Side-chain changes in a nanobody against an IrrE-like protein

A tryptophan on one of the target's helices was the most distinctive residue of the site, offering a broad aromatic face to the binder. The target was an IrrE N-terminal-like domain-containing protein from Candidatus Lloydbacteria, and the binder was a nanobody (VHH) of 113 residues. All structures and binding changes described here were computational predictions, not laboratory observations.

Target sequence: MPYRQPTVGKVRVWDLVSGKTIWPEIRDDVFRKFLQCLKVVRVCLVKNLKDPRDKRGEPIGGLGLRGWPICINATLHKKWYLRILIHELAHFVFPDAKEEDILEVERVLLRKFTKKQKVVLGAYIPKRFLKKIPARTTWHR

Starting nanobody: EVQLVESGGGVVQPGGSLRLSCVASRIIFDGALIAWYRQTPGNQRDWLATIANPGYGKYADSVKGRFTVSRDNAKNTVYLQMNSLRPEDTALYYCRDSRIDYWGQGTLVTVSS

Backbone model:
């Protein structure tokens, strides 16, 4: 199933990384945008996750590219799973942000999301893993 | 800003050993995956090894059995132990967190008789 790029409305990456106070309204708006992404983007655990575009075999922690499911490397300790999910979702919500900013968004949200919000997001991480990345979400294959 | 600094390179004879170090210089060393690469003039950087946190290393076929990656989280350091070095291992060596678009200066390893 193809995913739809979430619309970034009032909240920009700058609102999270500028050093300004993070209001609960901003945190909660980003959380809602994450849930919108999760309605249309599948989350998978994949053993020995590798970038499908790189043939040299380097392992990666997560994959959050347009046209692919969000994949989390199941070989990693599960303590990383939620953090990787937040990182990849941040790429969907802030598609023009550079990686340095996405890393800061990850750090801020991991700290500021409530325990309840973290439990809700974590529930999208499947308990079983796949051996391979599912096919690209362009359905013609 | 996150920086990883490579050190421990030098000149060594074929068959020798070196241990390279990769130290985080600014913030908590929070890499789920830290990787080592090398580069010779005129070529792209080649992936060599990756270490998970916690976990075990993965290796490119060209170095499997000779190189070992390890980490010491108390020191915010990842190591590359290179054994049975060959002249073709002569290169500039880098470490990198794949989530960060940053390449350090690297550390030069020269294997020559």
């Amino acid at each position: 199933m193809p995913y739809r790029q979430p619309t970034v409305g009032k909240v920009r990456v700058w609102d999270l990384v500028s050093g300004k106070t993070i209001w609960p309204e901003i945190r909660d708006d980003v959380f809602r945008k994450f849930l919108q992404c999760l309605k249309v983007v599948r989350v998978c655990l994949v053993k020995n996750l590798k970038d499908p575009r790189d043939k040299r075999g380097e392992p990666i922690g997560g994959l959050g590219l347009r046209g692919w499911p969000i994949c989390i490397n199941a070989t990693l300790h599960k303590k990383w799973y939620l953090r990787i999910l937040i990182h990849e979702l941040a790429h969907f919500v802030f598609p023009d942000a550079k990686e340095e900013d996405i890393l800061e968004v990850e750090r801020v949200l991991l700290r500021k999301f409530t325990k309840k919000q973290k439990v809700v997001l974590g529930a999208y991480i499947p308990k079983r893993f796949l051996k391979k990345i599912p096919a690209r979400t362009t359905w013609h294959r | 800003e996150v920086q990883l600094v490579e050190s421990g390179g030098g000149v060594v004879q074929p068959g020798g050993s070196l241990r390279l170090s990769c130290v985080a210089s600014r913030i908590i060393f929070d890499g789920a995956l830290i990787a080592w690469y090398r580069q010779t003039p005129g070529n792209q950087r080649d992936w060599l090894a990756t270490i998970a946190n916690p976990g075990y290393g993965k290796y490119a076929d060209s170095v499997k059995g000779r190189f070992t990656v390890s980490r010491d989280n108390a020191k915010n350091t990842v190591y590359l132990q290179m054994n049975s070095l060959r002249p073709e291992d002569t290169a500039l060596y880098y470490c990198r967190d794949s989530r960060i678009d940053y390449w350090g200066q690297g550390t030069l390893v020269t294997v020559s008789s």

Residues are numbered sequentially along each chain, not by an antibody scheme. In the starting model, the binder's Ala32 and Asn53 lay against that tryptophan, target Trp80. Binder framework residues Tyr37 and Trp47 met the target loop around Glu58, while binder Arg99 formed a salt bridge with target Glu106. Each mutant was made from and compared with the baseline, the best design so far, which at first was the starting nanobody. All changes were in the binder.

1. p.Leu33Phe/p.Ser98Arg and predicted binding to the target: the direction was steeply downward. In CDR1, Leu33 had rested on target Ile60 and Leu76, while Ser98 in CDR3 had only grazed target Glu58. Both changes added bulk, but the mutant could not be placed reliably on the target, so its new contacts were unknown.

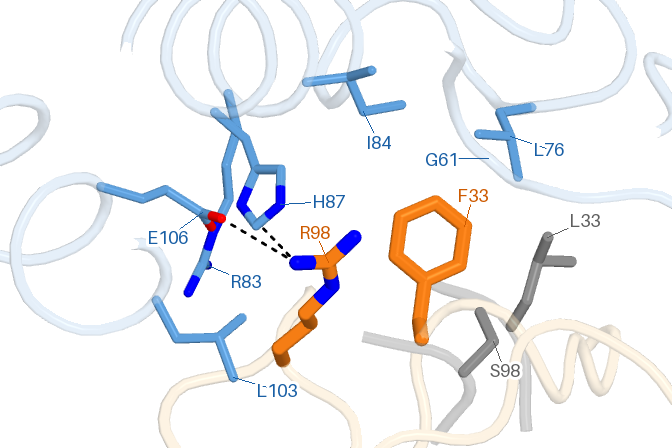
The p.Leu33Phe/p.Ser98Arg changes, with old side chains in gray, new ones in orange, and target residues including Leu76, Arg83 and Glu106 in blue. Only one of the repeated predictions is pictured each time, with dashes for its possible hydrogen bonds; the discussion ignores those that don't recur across predictions.

2. For p.Ala32Ile/p.Asn53Ser, the computed call was far worse. Ala32 in CDR1 and Asn53 in CDR2 had both touched target Trp80, the latter adding a backbone hydrogen bond. A branched isoleucine may have crowded the indole ring, although no dependable pose emerged to show this.

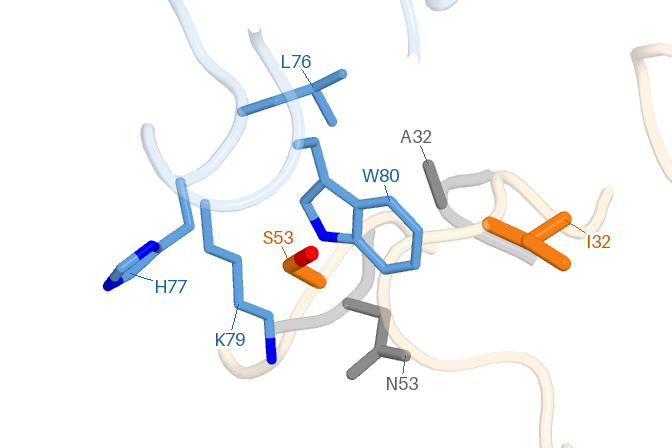
The p.Ala32Ile/p.Asn53Ser changes overlaid on the baseline pose, with target Leu76, His77 and Trp80.

3. p.Gly31His/p.Lys58Phe made predicted binding much weaker. Gly31 in CDR1 had brushed target Trp80, and Lys58 in CDR2 had hydrogen-bonded to target Asn48 while lying against Pro59. A phenylalanine side chain cannot make that bond, but with the mutant's placement uncertain, neither change could be singled out.

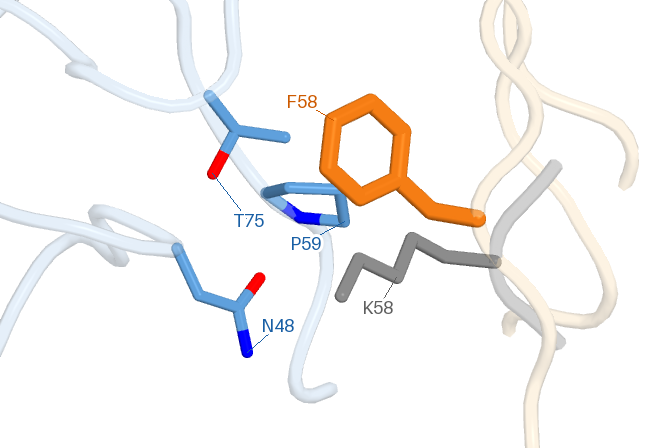
The p.Lys58Phe change with target Asn48, Pro59 and Thr75.

4. All told, the p.Lys58Ser/p.Ser98Glu mutant was predicted to bind far more weakly. Serine was probably too short to replace the lysine's contacts with target Asn48 and Pro59, and the new glutamate may have been repelled by target Glu58. Both ideas remained inferences, as the complex was poorly defined.

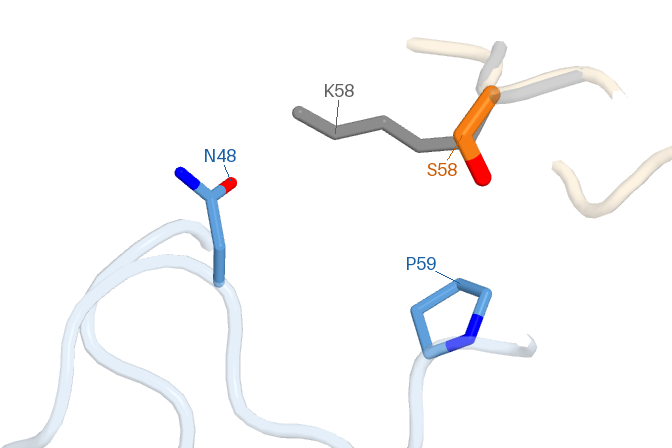
The p.Lys58Ser change overlaid on the baseline pose, with target Asn48 and Pro59.

5. The p.Asn53Leu/p.Arg99Trp mutant looked, in the model, like a far worse binder than the baseline. Arg99 in CDR3 had done two jobs, lying on target Leu103 and pairing with target Glu106. Tryptophan offered surface for packing but no charge, while leucine replaced a polar residue beside target Trp80. No trustworthy arrangement showed where either went.

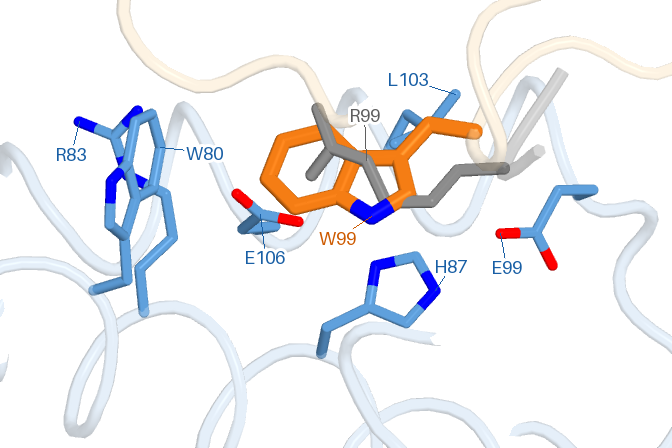
The p.Arg99Trp change overlaid on the baseline pose, with target Trp80, Leu103 and Glu106.

6. Carrying p.Leu33Phe/p.Ala52Ile/p.Ser98Arg, the binder formed a predicted interaction far weaker than the baseline's. This repeated mutant 1 and also enlarged Ala52, a CDR2 residue in faint contact with target Leu76. The extra hydrophobic bulk did not rescue the pair, and the binding geometry stayed unresolved.

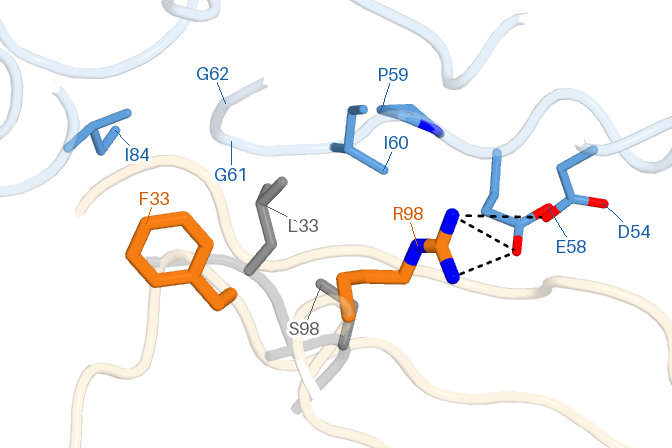
The p.Leu33Phe/p.Ser98Arg changes with target Glu58, Pro59 and Ile60.

7. p.Pro54Thr/p.Arg99Ile/p.Ile100Val and modelled binding: the direction was downward. Pro54 in CDR2 had leaned on target His77, and both CDR3 residues had met target Leu103. The new contacts could not be assigned, but isoleucine could not have kept the salt bridge to target Glu106, a plausible cost shared with mutant 5.

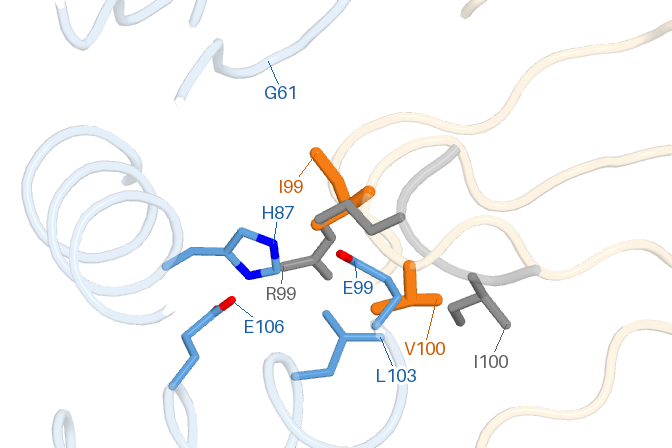
The p.Arg99Ile/p.Ile100Val changes overlaid on the baseline pose, with target His87, Leu103 and Glu106.

8. For p.Leu33Met/p.Pro54Leu/p.Tyr56Asn, the predicted call was far worse. The three original residues had together covered target Thr75, Leu76 and His77, with Tyr56 of CDR2 on the threonine. Altering all three may have loosened the hold on this loop, though there was no reliable structure to check.

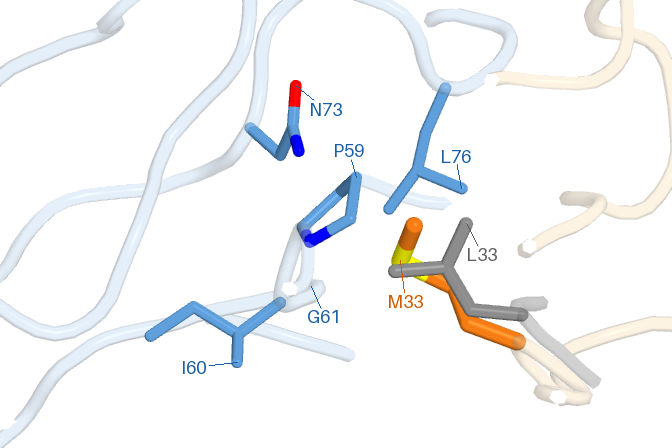
The p.Leu33Met change with target Ile60, Asn73 and Leu76.

9. p.Gly31Lys/p.Pro54Leu made computed binding much weaker. Gly31 had sat at the edge of target Trp80, and Pro54 against target His77. Glycine permits unusual backbone angles and proline restricts them, so replacing both could have reshaped the binder's loops. The mutant's position was too uncertain for contacts to explain the loss.

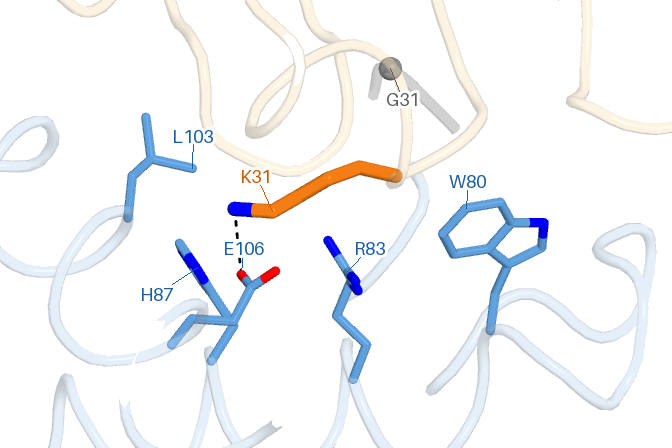
The p.Gly31Lys change with target Trp80, Arg83 and Glu106.

10. All told, the p.Asp30Glu/p.Gly31Phe mutant was expected to bind far more weakly. Both CDR1 residues had only skimmed target Trp80, with Asp30 also near target Arg83, and no convincing pose was found afterwards. This was the third loss involving a large residue at binder position 31, suggesting a need for glycine's size or flexibility.

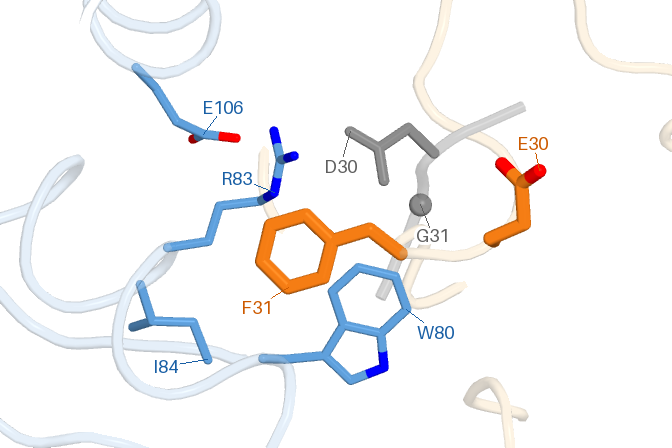
The p.Asp30Glu/p.Gly31Phe changes with target Trp80, Arg83 and Ile84.

11. The p.Ala32Ile/p.Asn53Ser/p.Pro54Gly mutant looked like a far worse binder than the baseline in the prediction. It added to mutant 2 the removal of the proline ring that had touched target His77. A more flexible CDR2 did not offset the other changes, and the new interface could not be defined.

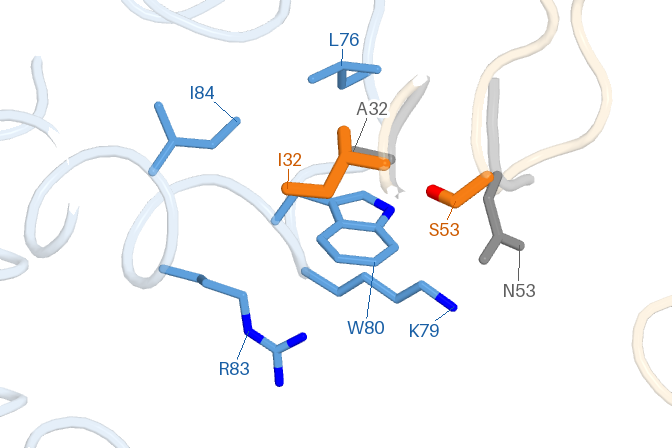
The p.Ala32Ile/p.Asn53Ser changes overlaid on the baseline pose, with target Leu76, Lys79 and Trp80.

12. Carrying p.Asp30Glu/p.Leu33Phe/p.Asn53Leu, the binder formed a modelled interaction far weaker than the baseline's. Asp30 and Asn53 had bordered target Trp80, and Leu33 had fitted against target Ile60 and Leu76. Phenylalanine at binder position 33 was a recurring suspect, but the accompanying changes and an unsettled pose left the cause open.

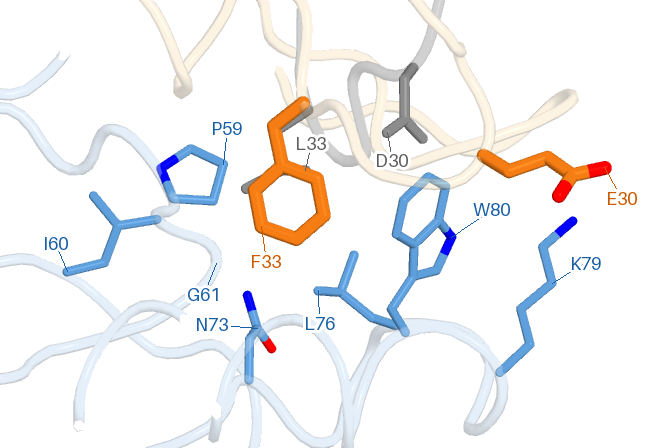
The p.Asp30Glu/p.Leu33Phe changes overlaid on the baseline pose, with target Ile60, Leu76, Lys79 and Trp80.

13. p.Ala32Ile/p.Asn53Pro and predicted binding: the direction was sharply downward. Both original residues had contacted target Trp80, and their replacements could not be located with confidence. Proline removed a backbone NH and stiffened CDR2, while the isoleucine, as in mutants 2 and 11, may have been too large.

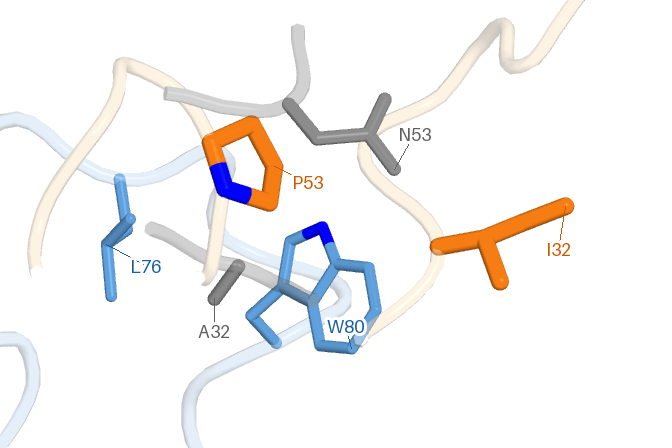
The p.Ala32Ile/p.Asn53Pro changes with target Leu76 and Trp80.

14. For p.Ala35Ser/p.Thr50Val/p.Arg99Leu, the computed call was far worse. Ala35 in CDR1 had scarcely reached target Glu58, and Thr50 in CDR2 had sat on target Pro59. Valine preserved threonine's shape without its hydroxyl, and leucine removed the charge facing target Glu106. The lost salt bridge was a plausible cause, though no firm pose supported it.

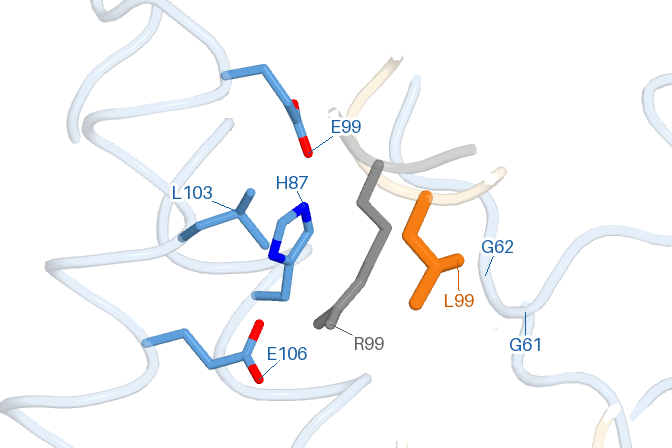
The p.Arg99Leu change overlaid on the baseline pose, with target His87, Leu103 and Glu106.

15. p.Lys58Tyr/p.Ser98Arg/p.Asp101Gly made predicted binding stronger. Tyr58 gave up the lysine's hydrogen bond to target Asn48, but lay against target Asn48 and Pro59 and hydrogen-bonded to target Asn73 and Thr75. A ring tipped with a hydroxyl seemed to suit this partly polar patch, whereas phenylalanine and serine had each offered only one of those features. Arg98 and Gly101 in CDR3 made no lasting target contact, although indirect contributions could not be excluded. Elsewhere, binder Asp30 gained a salt bridge with target Lys79, and binder Arg99 reached target Trp80. Binder Asn53 let go of that tryptophan, and binder Ile100 left target Leu103. All three changes were carried forward as the new baseline.

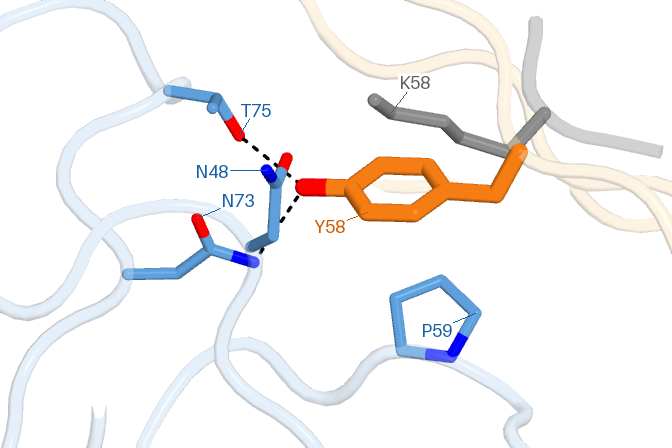
The p.Lys58Tyr change with target Asn48, Pro59, Asn73 and Thr75.

16. All told, the p.Leu33Phe/p.Tyr56His/p.Arg99Phe mutant was predicted to bind more weakly than the new baseline. The pose shifted, and Phe33 extended beyond target Ile60 and Leu76 to Pro59, Gly61, Asn73 and Thr75. His56 only brushed target Asn48 and Thr75, where tyrosine had packed. Phe99 lay on target Trp80, Arg83 and Ile84, removing the arginine's like-charge approach to Arg83 but also its contacts with target Leu103 and Glu106. Binder Arg98 took over the salt bridge to that glutamate, binder Tyr58 traded its hydrogen bond with target Asn73 for one with Asn48, and binder Ala32 lost target Leu76. The gains apparently failed to repay the losses, and the baseline was kept.

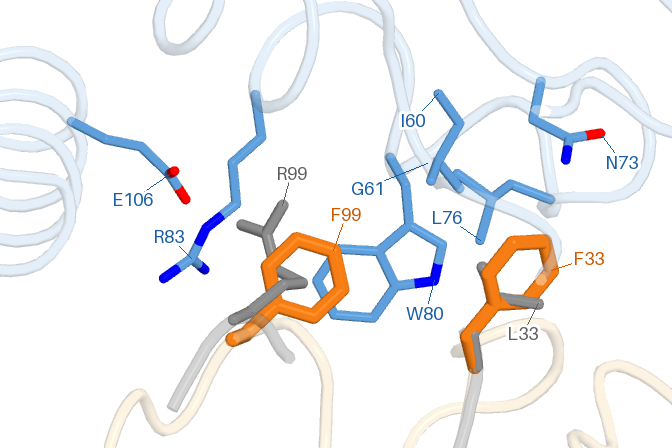
The p.Leu33Phe/p.Arg99Phe changes, with the old binder overlaid on the new pose, beside target Ile60, Leu76, Trp80 and Arg83.

17. The p.Asn53Ser/p.Pro54Gly mutant looked, by prediction, like a better binder than the baseline. In that baseline, both residues had rested on target His77, and Asn53 had hydrogen-bonded to it, including backbone to backbone. Ser53 stayed against the histidine and bonded to its backbone, while Gly54 exchanged the proline's packing for a backbone-to-backbone hydrogen bond with target Thr75. Glycine has the NH and the freedom that proline lacks, which probably helped the two chains pair. The same changes had lost in mutant 11, pointing to p.Ala32Ile as the problem there, although the baselines also differed. Both changes were kept.

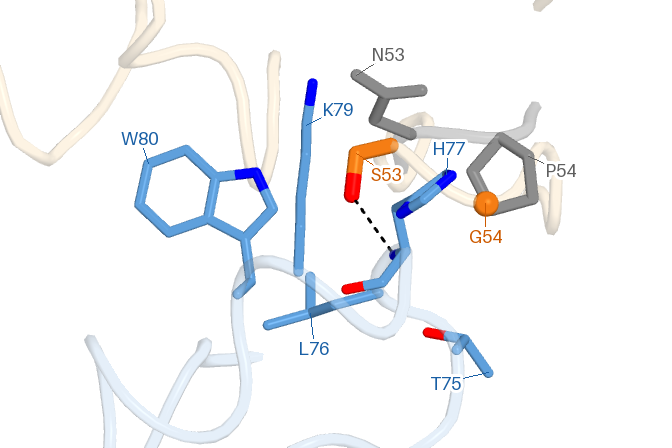
The p.Asn53Ser/p.Pro54Gly changes with target Thr75, Leu76 and His77.

The best design overall was mutant 17, which differed from the start by p.Asn53Ser/p.Pro54Gly/p.Lys58Tyr/p.Ser98Arg/p.Asp101Gly. It was predicted to bind far better than the starting nanobody, with moderate confidence in the modelled interface. In this complex, binder Arg98 formed a salt bridge with target Glu58, and binder Tyr58 also hydrogen-bonded to the backbone of target Lys47.

Final nanobody: EVQLVESGGGVVQPGGSLRLSCVASRIIFDGALIAWYRQTPGNQRDWLATIASGGYGYYADSVKGRFTVSRDNAKNTVYLQMNSLRPEDTALYYCRDRRIGYWGQGTLVTVSS

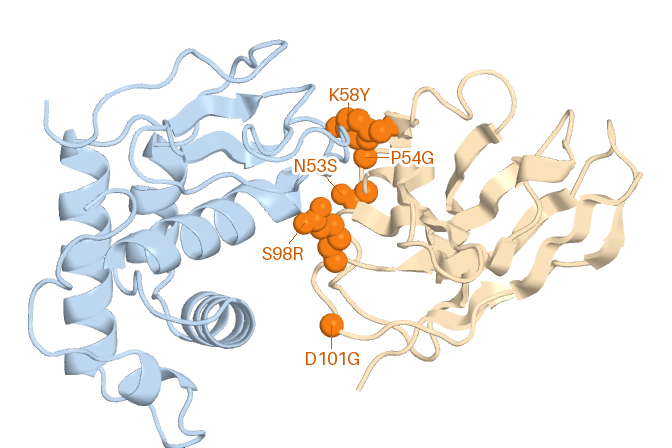
The whole final complex, with the target in pale blue, the binder in pale orange, and side chains that differ from the start as orange spheres.

The predictions favored a binder whose CDR2 hydrogen-bonded along the target from Asn73 to His77. That meant a hydroxyl-bearing ring at binder position 58, a small polar serine at 53 and glycine at 54, with Tyr56 packed alongside. They also favored keeping a small Ala32 against target Trp80, an aliphatic Leu33 on target Ile60 and Leu76, and the long, positive Arg99 across target Trp80, Leu103 and Glu106. The binder's Tyr37, Trp47, Thr50 and Arg98 held the target loop around Glu58 and Pro59, although the first two were never varied.

The predictions disfavored every mutant with a large residue at binder position 31, isoleucine at 32, phenylalanine or methionine at 33, leucine at 53 or 54, a smaller residue at 56, or an uncharged one at 99. Because changes always came in groups, these preferences were patterns across mutants rather than isolated effects of single residues.